# Designing a minibinder for a DUF7832 protein

The target was a DUF7832 domain-containing protein from Gammaproteobacteria.

Target sequence: MMSEVYATVQFGREQDNTQLLGVIVAFLASRDLLDNVLVARHGSAVARLKMQDLKGAEFLTTVLDGELCAEHCNDLGRAFCKANLQGEAGAELAAMVADSQVQDWQLFDELLPKMSQSLRALAAPKRGLKQLAAKVLQFPTRKR

Starting binder sequence: QNYGYTARFLIKEARRLKRKVKSPAAKRLLERIIKYLEKEGDSVSQPDFAQIMAILSRQADEVQ

Predicted complex (target, then binder):
């Protein structure tokens, strides 16, 4: 019943995560990773976000009520949030934001290659790692 | 800084809205805003005040 919360907006100089979360939400919208019911219900806001007429932080705090949850995302979006708001990948993105001298859509552009790479890795078949290992090591592979 | 933008005024408005919003997420957001304003008081920067006012204004529109 309760949807998993991936991140919440925090206030304060050391706890402020609005730029990071705003960029994440903007990426989710740009790559069609938001839940279809959410998109239908908030079509104008989603369209403005995709056209960069609305900032990700504004969408997060006004449409998502300051929390990014599993219910806001489709299946691939959920995988993306888990991979990029936690662990090493999450820490890496947060460090990039902390080191950046720009905000909002310029920050989005700085993070876009990393987020896109992460998304491609999530969509890749698991067989890719197995096939690579077999090719490099000449694994004895059973054939039919 | 105008008296109408003092932390006390915004806390009162946030508490009023917290009672009226239906979304549990909105209630939690408003709770975080209240606690932040209670902690920082007059130390809150003008950009932070502006952001909080925008959030409160949006939530007020949602409950109308």
């Amino acid at each position: 019943m309760m949807s998993e919360v991936y991140a919440t907006v925090q206030f304060g100089r050391e706890q402020d995560n609005t730029q990071l979360l705003g960029v994440i939400v903007a990426f989710l919208a740009s790559r069609d990773l938001l839940d279809n019911v959410l998109v239908a219900r908030h079509g104008s806001a989603v369209a403005r976000l995709k056209m960069q007429d609305l900032k990700g932080a504004e969408f997060l705090t006004t449409v998502l009520d300051g929390e990014l949850c599993a219910e806001h995302c489709n299946d691939l979006g959920r995988a993306f949030c888990k991979a990029n708001l936690q662990g090493e990948a999450g820490a890496e993105l947060a460090a990039m934001v902390a080191d950046s001298q720009v905000q909002d859509w310029q920050l989005f552009d700085e993070l876009l290659p990393k987020m896109s790479q992460s998304l491609r890795a999530l969509a890749a078949p698991k067989r890719g790692l197995k096939q690579l290992a077999a090719k490099v090591l000449q694994f004895p592979t059973r054939k039919r | 800084q105008n008296y109408g933008y003092t932390a006390r005024f915004l806390i009162k408005e946030a508490r009023r809205l917290k009672r009226k919003v239906k979304s549990p997420a909105a209630k939690r957001l408003l709770e975080r805003i209240i606690k932040y304003l209670e902690k920082e008081g007059d130390s809150v920067s003008q950009p932070d005040f502006a952001q909080i006012m925008a959030i409160l204004s949006r939530q007020a529109d949602e409950v109308q």

Every structure and binding outcome described here was predicted by computation, not measured.

## The helices facing target Phe11 and Glu67

The first candidate carried the binder mutation Ile55Met and was a poorer predicted binder than the starting design. In helix 3, Ile55 had rested against target Phe11 and Thr61. The mutant could not be placed reliably on the target, perhaps because flexible methionine filled that space less well than branched isoleucine.

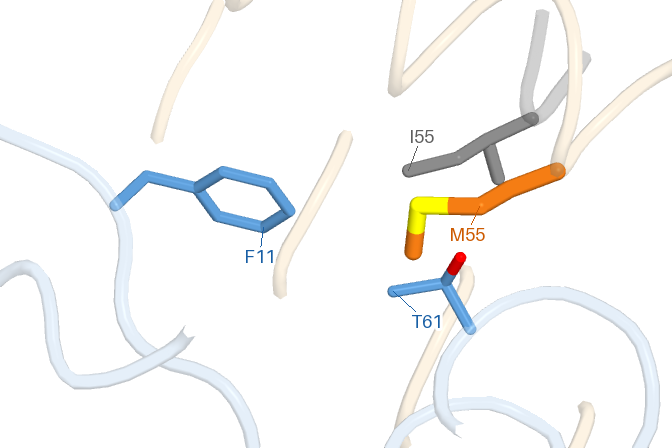
Ile55Met near target Phe11 and Thr61, with the old side chain in gray, the new one in orange and target residues in blue. These views use one predicted model apiece and draw its polar contacts as dashes; some don't hold up in repeat predictions, and the text doesn't count them.

Combining Ala25Tyr, Ala26Gly and Ile55Val made predicted binding much weaker. In helix 2, Ala25 had lain against target Glu67 and Ala26 had grazed Asp65. With no dependable complex to inspect, a bulky ring, a helix-loosening glycine and reduced packing at position 55 all remained possible causes.

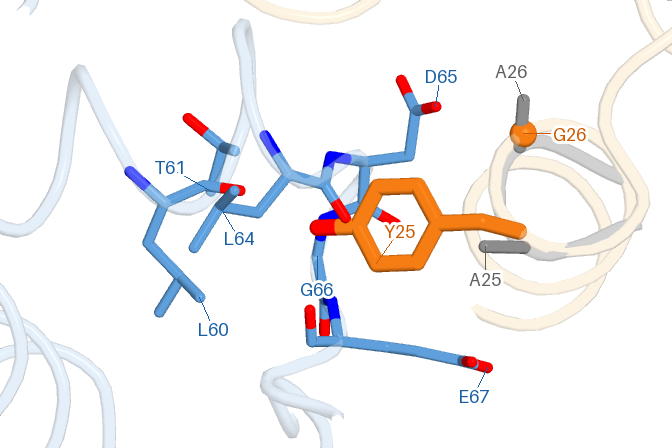
Ala25Tyr and Ala26Gly, overlaid on the earlier pose, near target Asp65 and Glu67.

Arg28Gln weakened the modelled interaction. Arg28, in helix 2, had formed a salt bridge with target Glu67, which neutral glutamine could not reproduce, and the binder's position became uncertain.

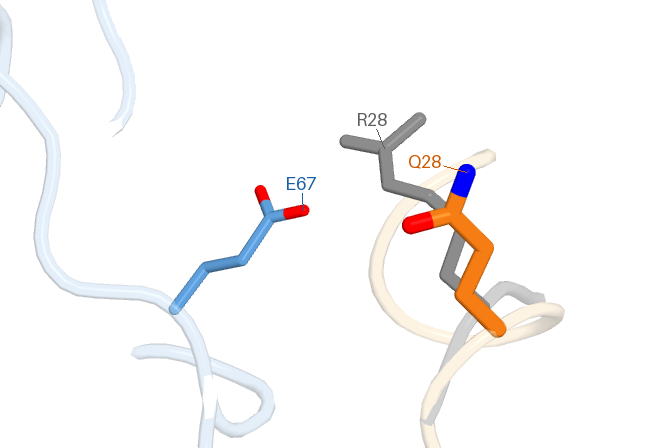
Arg28Gln beside target Glu67.

Arg28Val gave a much poorer predicted binder, again without a clear binding mode. Valine lacked both charge and reach toward target Glu67, and its low helix propensity may have added to the cost.

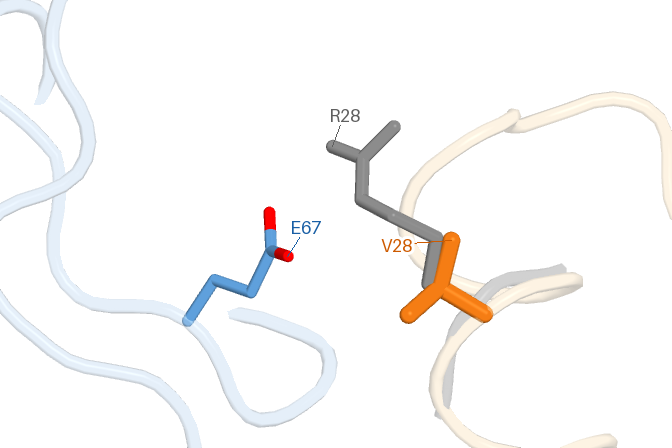
Arg28Val beside target Glu67.

Together, Ala25Gln, Ala26Phe and Gln51Asn were predicted to be very harmful. Gln51, in helix 3, had only brushed target Phe11 and Thr18. Enlarging both alanines may have crowded target Asp65 and Glu67, but no trustworthy arrangement emerged to confirm this.

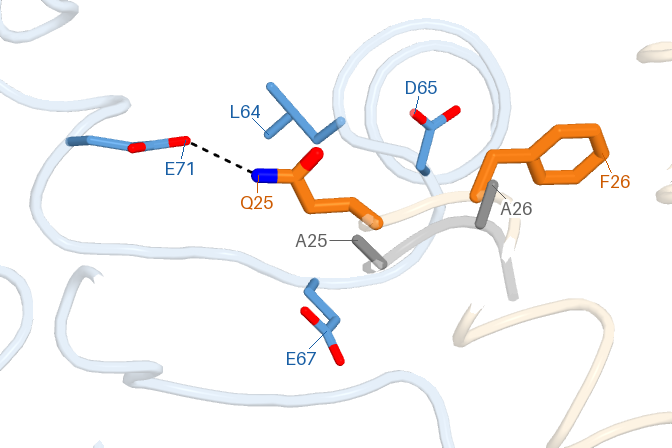
Ala25Gln and Ala26Phe near target Leu64, Asp65 and Glu67.

With Ala25Glu alone, predicted binding was much weaker and the placement unresolved. A methyl group next to target Glu67 had become a larger, acidic side chain, suggesting repulsion, crowding or both.

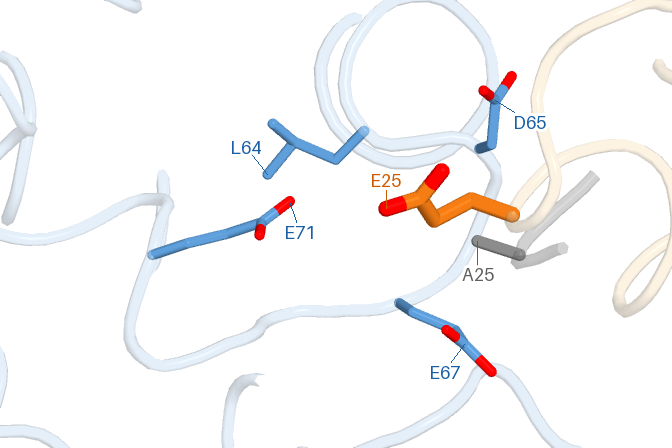
Ala25Glu near target Asp65, Glu67 and Glu71.

The Arg32Phe candidate was a poorer predicted binder. From helix 2, Arg32 had touched target Thr8, hydrogen-bonded to the Val9 backbone and formed a salt bridge with Glu67. A phenyl ring could supply neither polar interaction, and no convincing complex resulted.

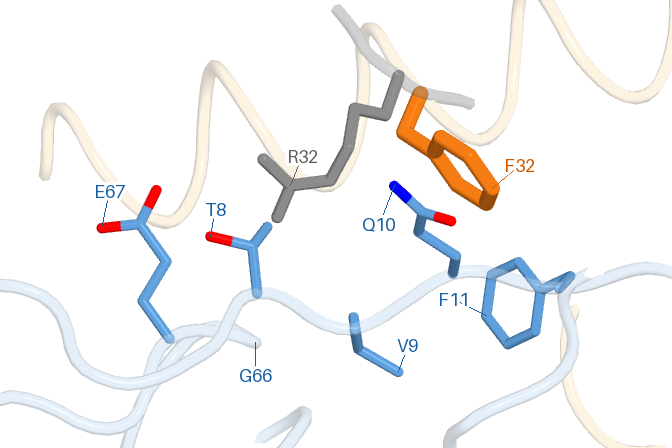
Arg32Phe near target Thr8, Val9 and Glu67.

The modelled interaction became much weaker with Arg28Asn, Tyr36Leu and Ile55Asn. These removed a positive charge facing target Glu67, a helix 2 ring lying against Phe11 and Gly12, and a nonpolar side chain beside Phe11 and Thr61. The binder had no well-defined position, and the three effects could not be separated.

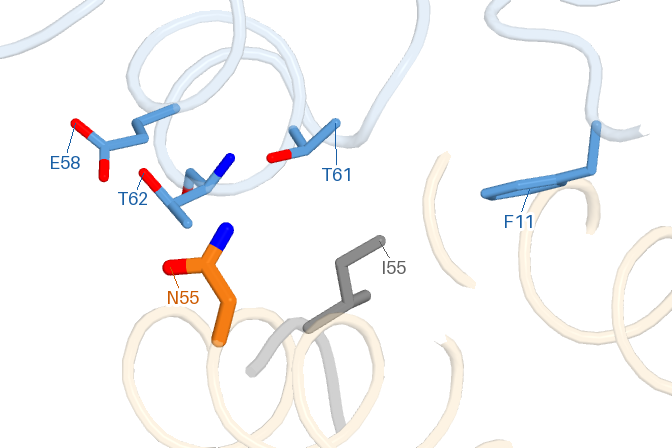
Ile55Asn, overlaid on the earlier pose, near target Phe11 and Thr61.

Ala25Ile was predicted to be very harmful and left the binding mode in doubt. Since isoleucine added no charge beside target Glu67, bulk or branching alone appeared enough to disturb this position.

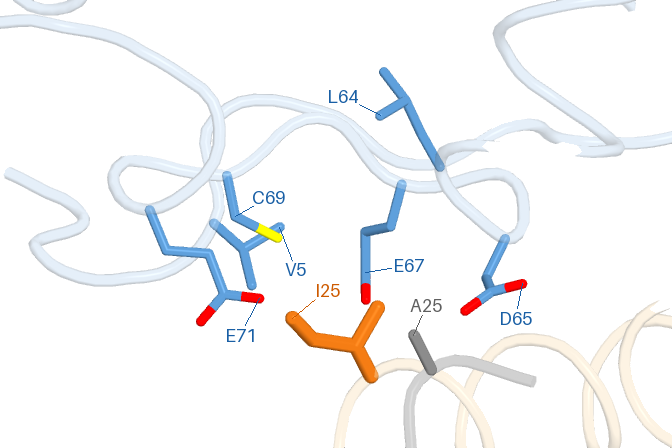
Ala25Ile near target Leu64, Asp65 and Glu67.

Leu29Val made predicted binding much weaker. Leu29, in helix 2, had nestled against target Phe11, Asp65 and Gly66. Although also hydrophobic, valine was probably too short to span that patch, and the binder could not be positioned with confidence.

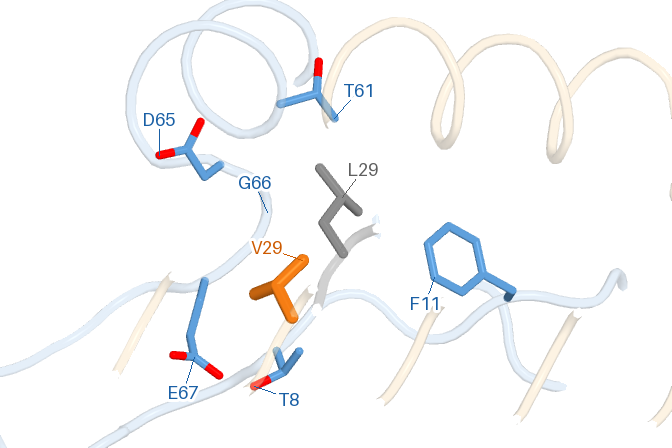
Leu29Val near target Phe11, Asp65 and Gly66.

## Helix 3 and the loop before it

Gln59Lys, also made in the starting design, gave a better predicted binder. A hydrogen bond to target Asp65 became a salt bridge, although binder Leu29 lost its contact with Gly66. Pairing opposite charges plausibly explained the gain, and this became the best design so far.

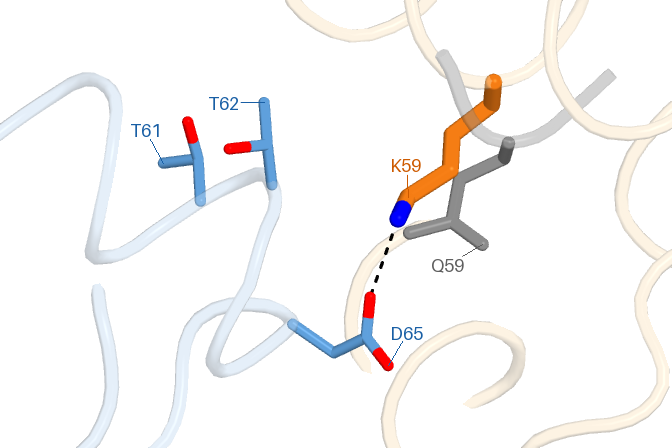
Gln59Lys near target Thr61, Thr62 and Asp65.

Adding Ser43Leu, Pro47Glu and Gln51Leu made the modelled interaction much stronger. In the Lys59 design, Gln51 had touched target Phe11 and hydrogen-bonded to Thr18. Leu51 instead leaned on target Glu58, while binder Ile55 lost its packing with Phe11. Leu43 in the loop and Glu47 in helix 3 made faint new contacts with target Arg13 and Gln103, respectively. Repacking or removal of the proline may have helped, but no mutation could be credited alone. All three were carried forward.

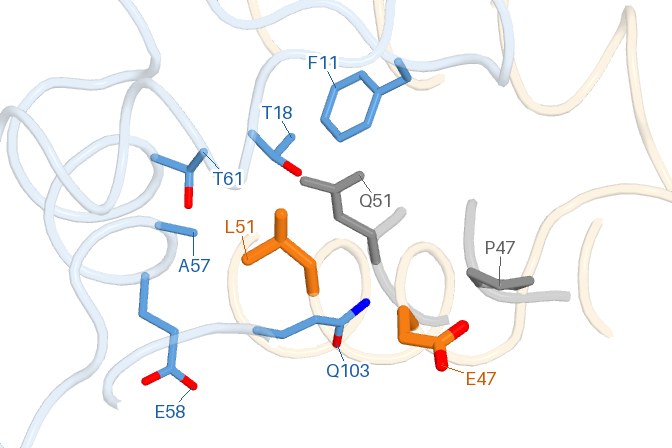
Gln51Leu and Pro47Glu near target Phe11, Thr18, Glu58 and Gln103.

## The target segment from Thr8 to Arg13 and the rim

Arg32Tyr, Glu40Asp and Ile52Thr produced a much poorer predicted binder than the best design so far. Tyr32 exchanged arginine's contacts for packing against target Gln10 and Phe11 and a hydrogen bond to the Phe11 backbone. Position 40 lost its light touch on target Arg13, while position 52 still grazed Phe11. Binder Asp48 gained a hydrogen bond to the target Gly12 backbone, and Phe11 now met binder Leu51 instead of Leu29. The new contacts apparently failed to repay those displaced.

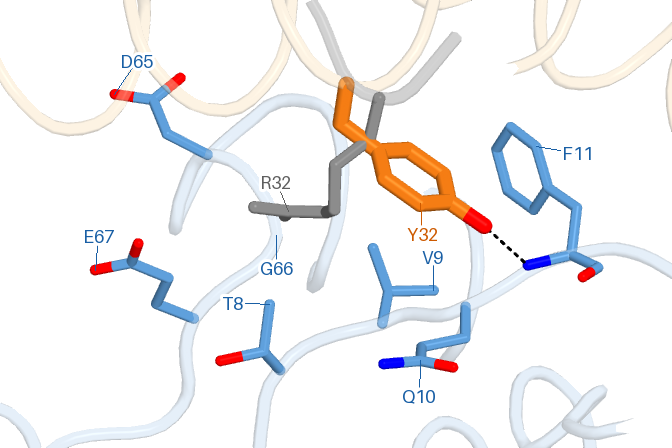
Arg32Tyr near target Val9, Gln10, Phe11 and Glu67.

Arg32Asn was predicted to be harmless, but brought no gain and was not kept. Asparagine preserved the hydrogen bond to the target Val9 backbone while giving up Thr8 and Glu67. Elsewhere, binder Ala25 settled against Glu67, and binder Glu40 engaged target Gly12 and the Arg13 backbone. The backbone bond may therefore have mattered more than this salt bridge, though the added contacts could have compensated.

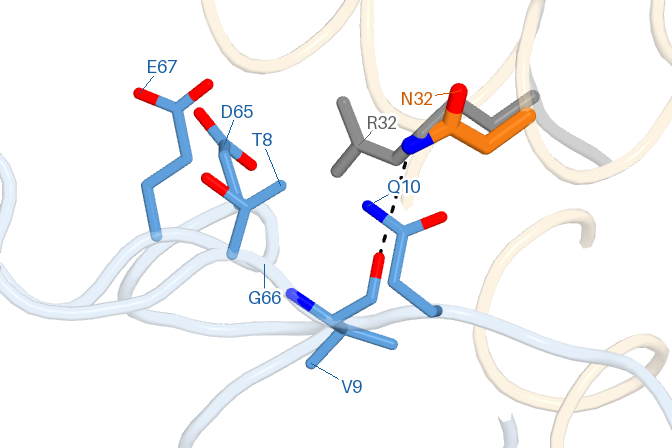
Arg32Asn near target Thr8, Val9 and Glu67.

With Glu40Pro, Glu47Asp and Ala54Glu, predicted binding was about the same, and none was retained. Pro40 lost a marginal contact with target Arg13, while positions 47 and 54 still only skimmed target Gln103 and Thr62. Such light contacts probably left little to lose.

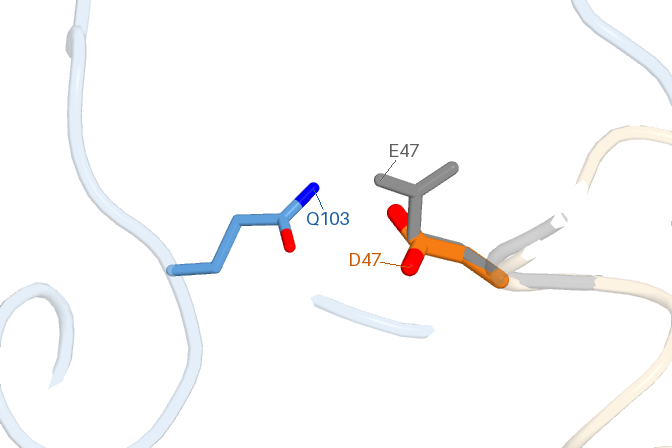
Glu47Asp beside target Gln103.

## The target surface from Glu58 to Glu67

Ser23His, Leu29Lys and Tyr36Ser greatly weakened the modelled interaction. The loop residue Ser23 had hydrogen-bonded to target Asp65, and Leu29 and Tyr36 had both pressed against Phe11. No reliable complex emerged, possibly because the mutations combined a disrupted hydrogen bond, a charge in a nonpolar patch and a missing aromatic ring.

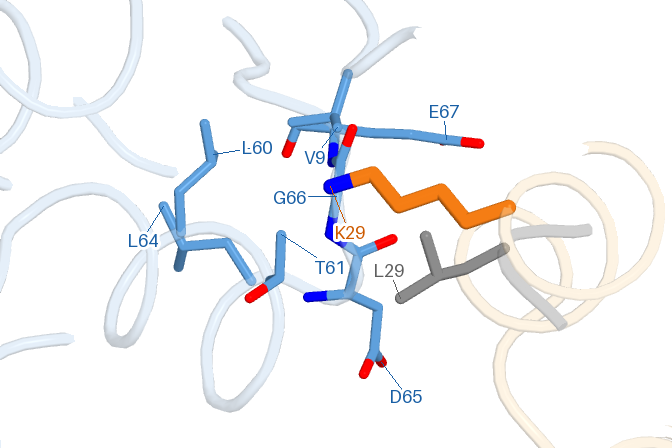
Leu29Lys, overlaid on the earlier pose, near target Thr61, Asp65 and Gly66.

Leu29His was predicted to be harmful. Histidine lay against target Thr61, Asp65 and Gly66 and hydrogen-bonded to the backbones of the first two, but gave up Phe11. Binder Arg32 switched its backbone bond from Val9 to Asp65, while binder Ser23 and Ala26 lost their hold on Asp65. A polar ring thus seemed to unsettle the surrounding network.

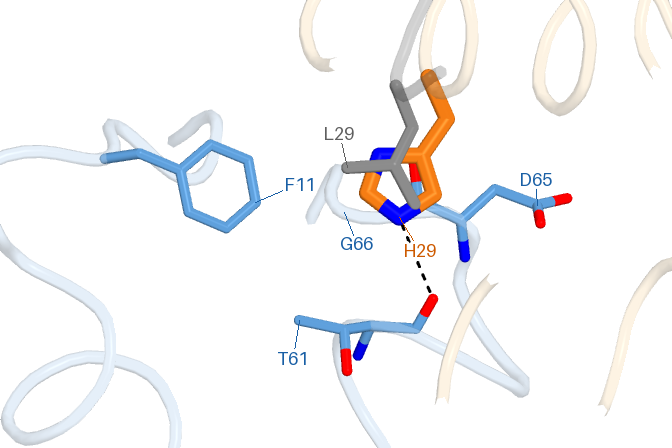
Leu29His near target Phe11, Thr61, Asp65 and Gly66.

Ala25Met led to weaker predicted binding. In the best design so far, Ala25 had only brushed target Asp65 and Glu67. Methionine made fuller contact with Glu67, but binder Ser23 lost its hydrogen bond to Asp65, again suggesting little room for a large side chain.

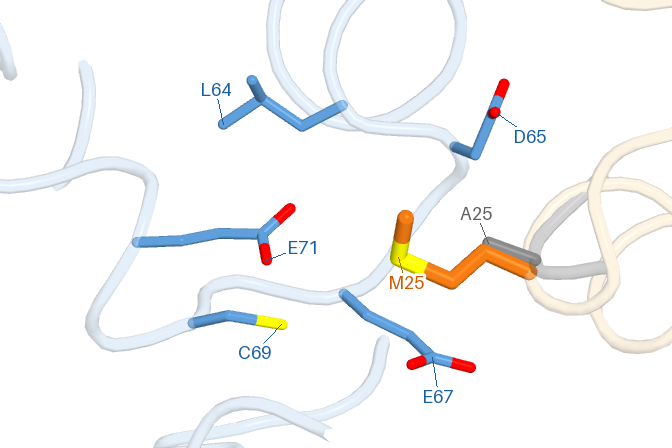
Ala25Met near target Leu64, Asp65 and Glu67.

Ala54Ile was predicted to be helpful and was kept. In helix 3, alanine had scarcely reached target Thr62, whereas isoleucine rested against Glu58. Because glutamate here had brought no gain in a combined candidate, nonpolar bulk against the methylene groups of Glu58 was a plausible explanation.

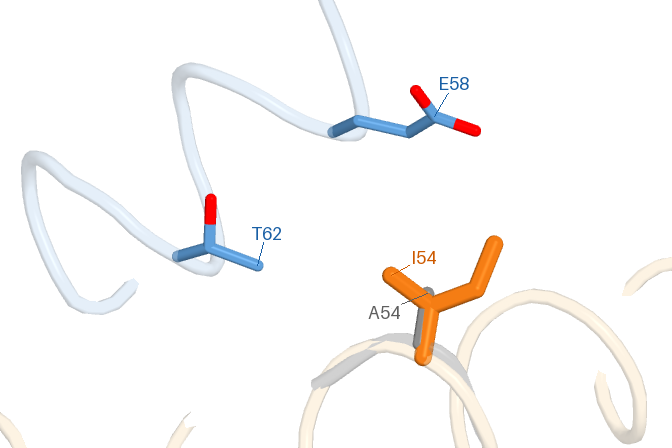
Ala54Ile near target Glu58 and Thr62.

## The whole interface

The best design overall combined Ser43Leu, Pro47Glu, Gln51Leu, Ala54Ile and Gln59Lys. It was a much better predicted binder than the starting design, with a confidently modelled interface.

Final binder sequence: QNYGYTARFLIKEARRLKRKVKSPAAKRLLERIIKYLEKEGDLVSQEDFALIMIILSRKADEVQ

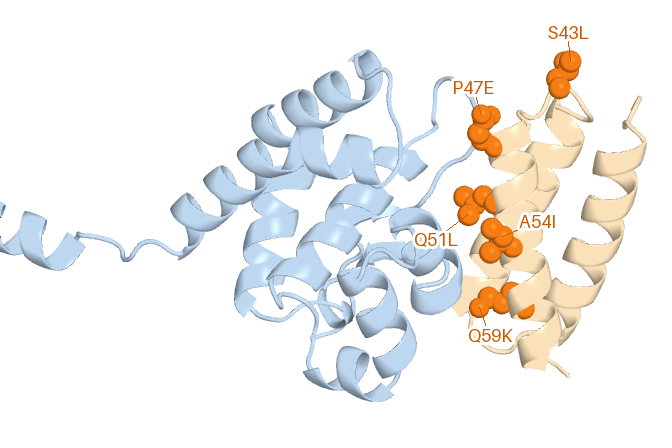
The final complex, with the target in pale blue, the binder in pale orange and side chains that differ from the start as orange spheres.

The predictions favored hydrophobic packing bordered by complementary polar groups. Binder Leu29, Ile33 and Tyr36 covered target Phe11. On helix 3, nonpolar Leu51 and Ile54 met target Glu58, Ile55 met Thr61, and Arg58 lay against Thr62. Positive side chains at binder positions 28 and 59 paired with target Glu67 and Asp65, supported by a hydrogen bond from binder Ser23 to Asp65. Position 32 did best with arginine or asparagine, both of which bonded to the target Val9 backbone.

The predictions disfavored enlarging binder Ala25, neutralizing Arg28, putting an aromatic ring at position 32, making Leu29 shorter or polar, and exchanging Ile55 for methionine. They favored preserving the close fit of helix 2 while improving charge pairing and nonpolar packing along helix 3.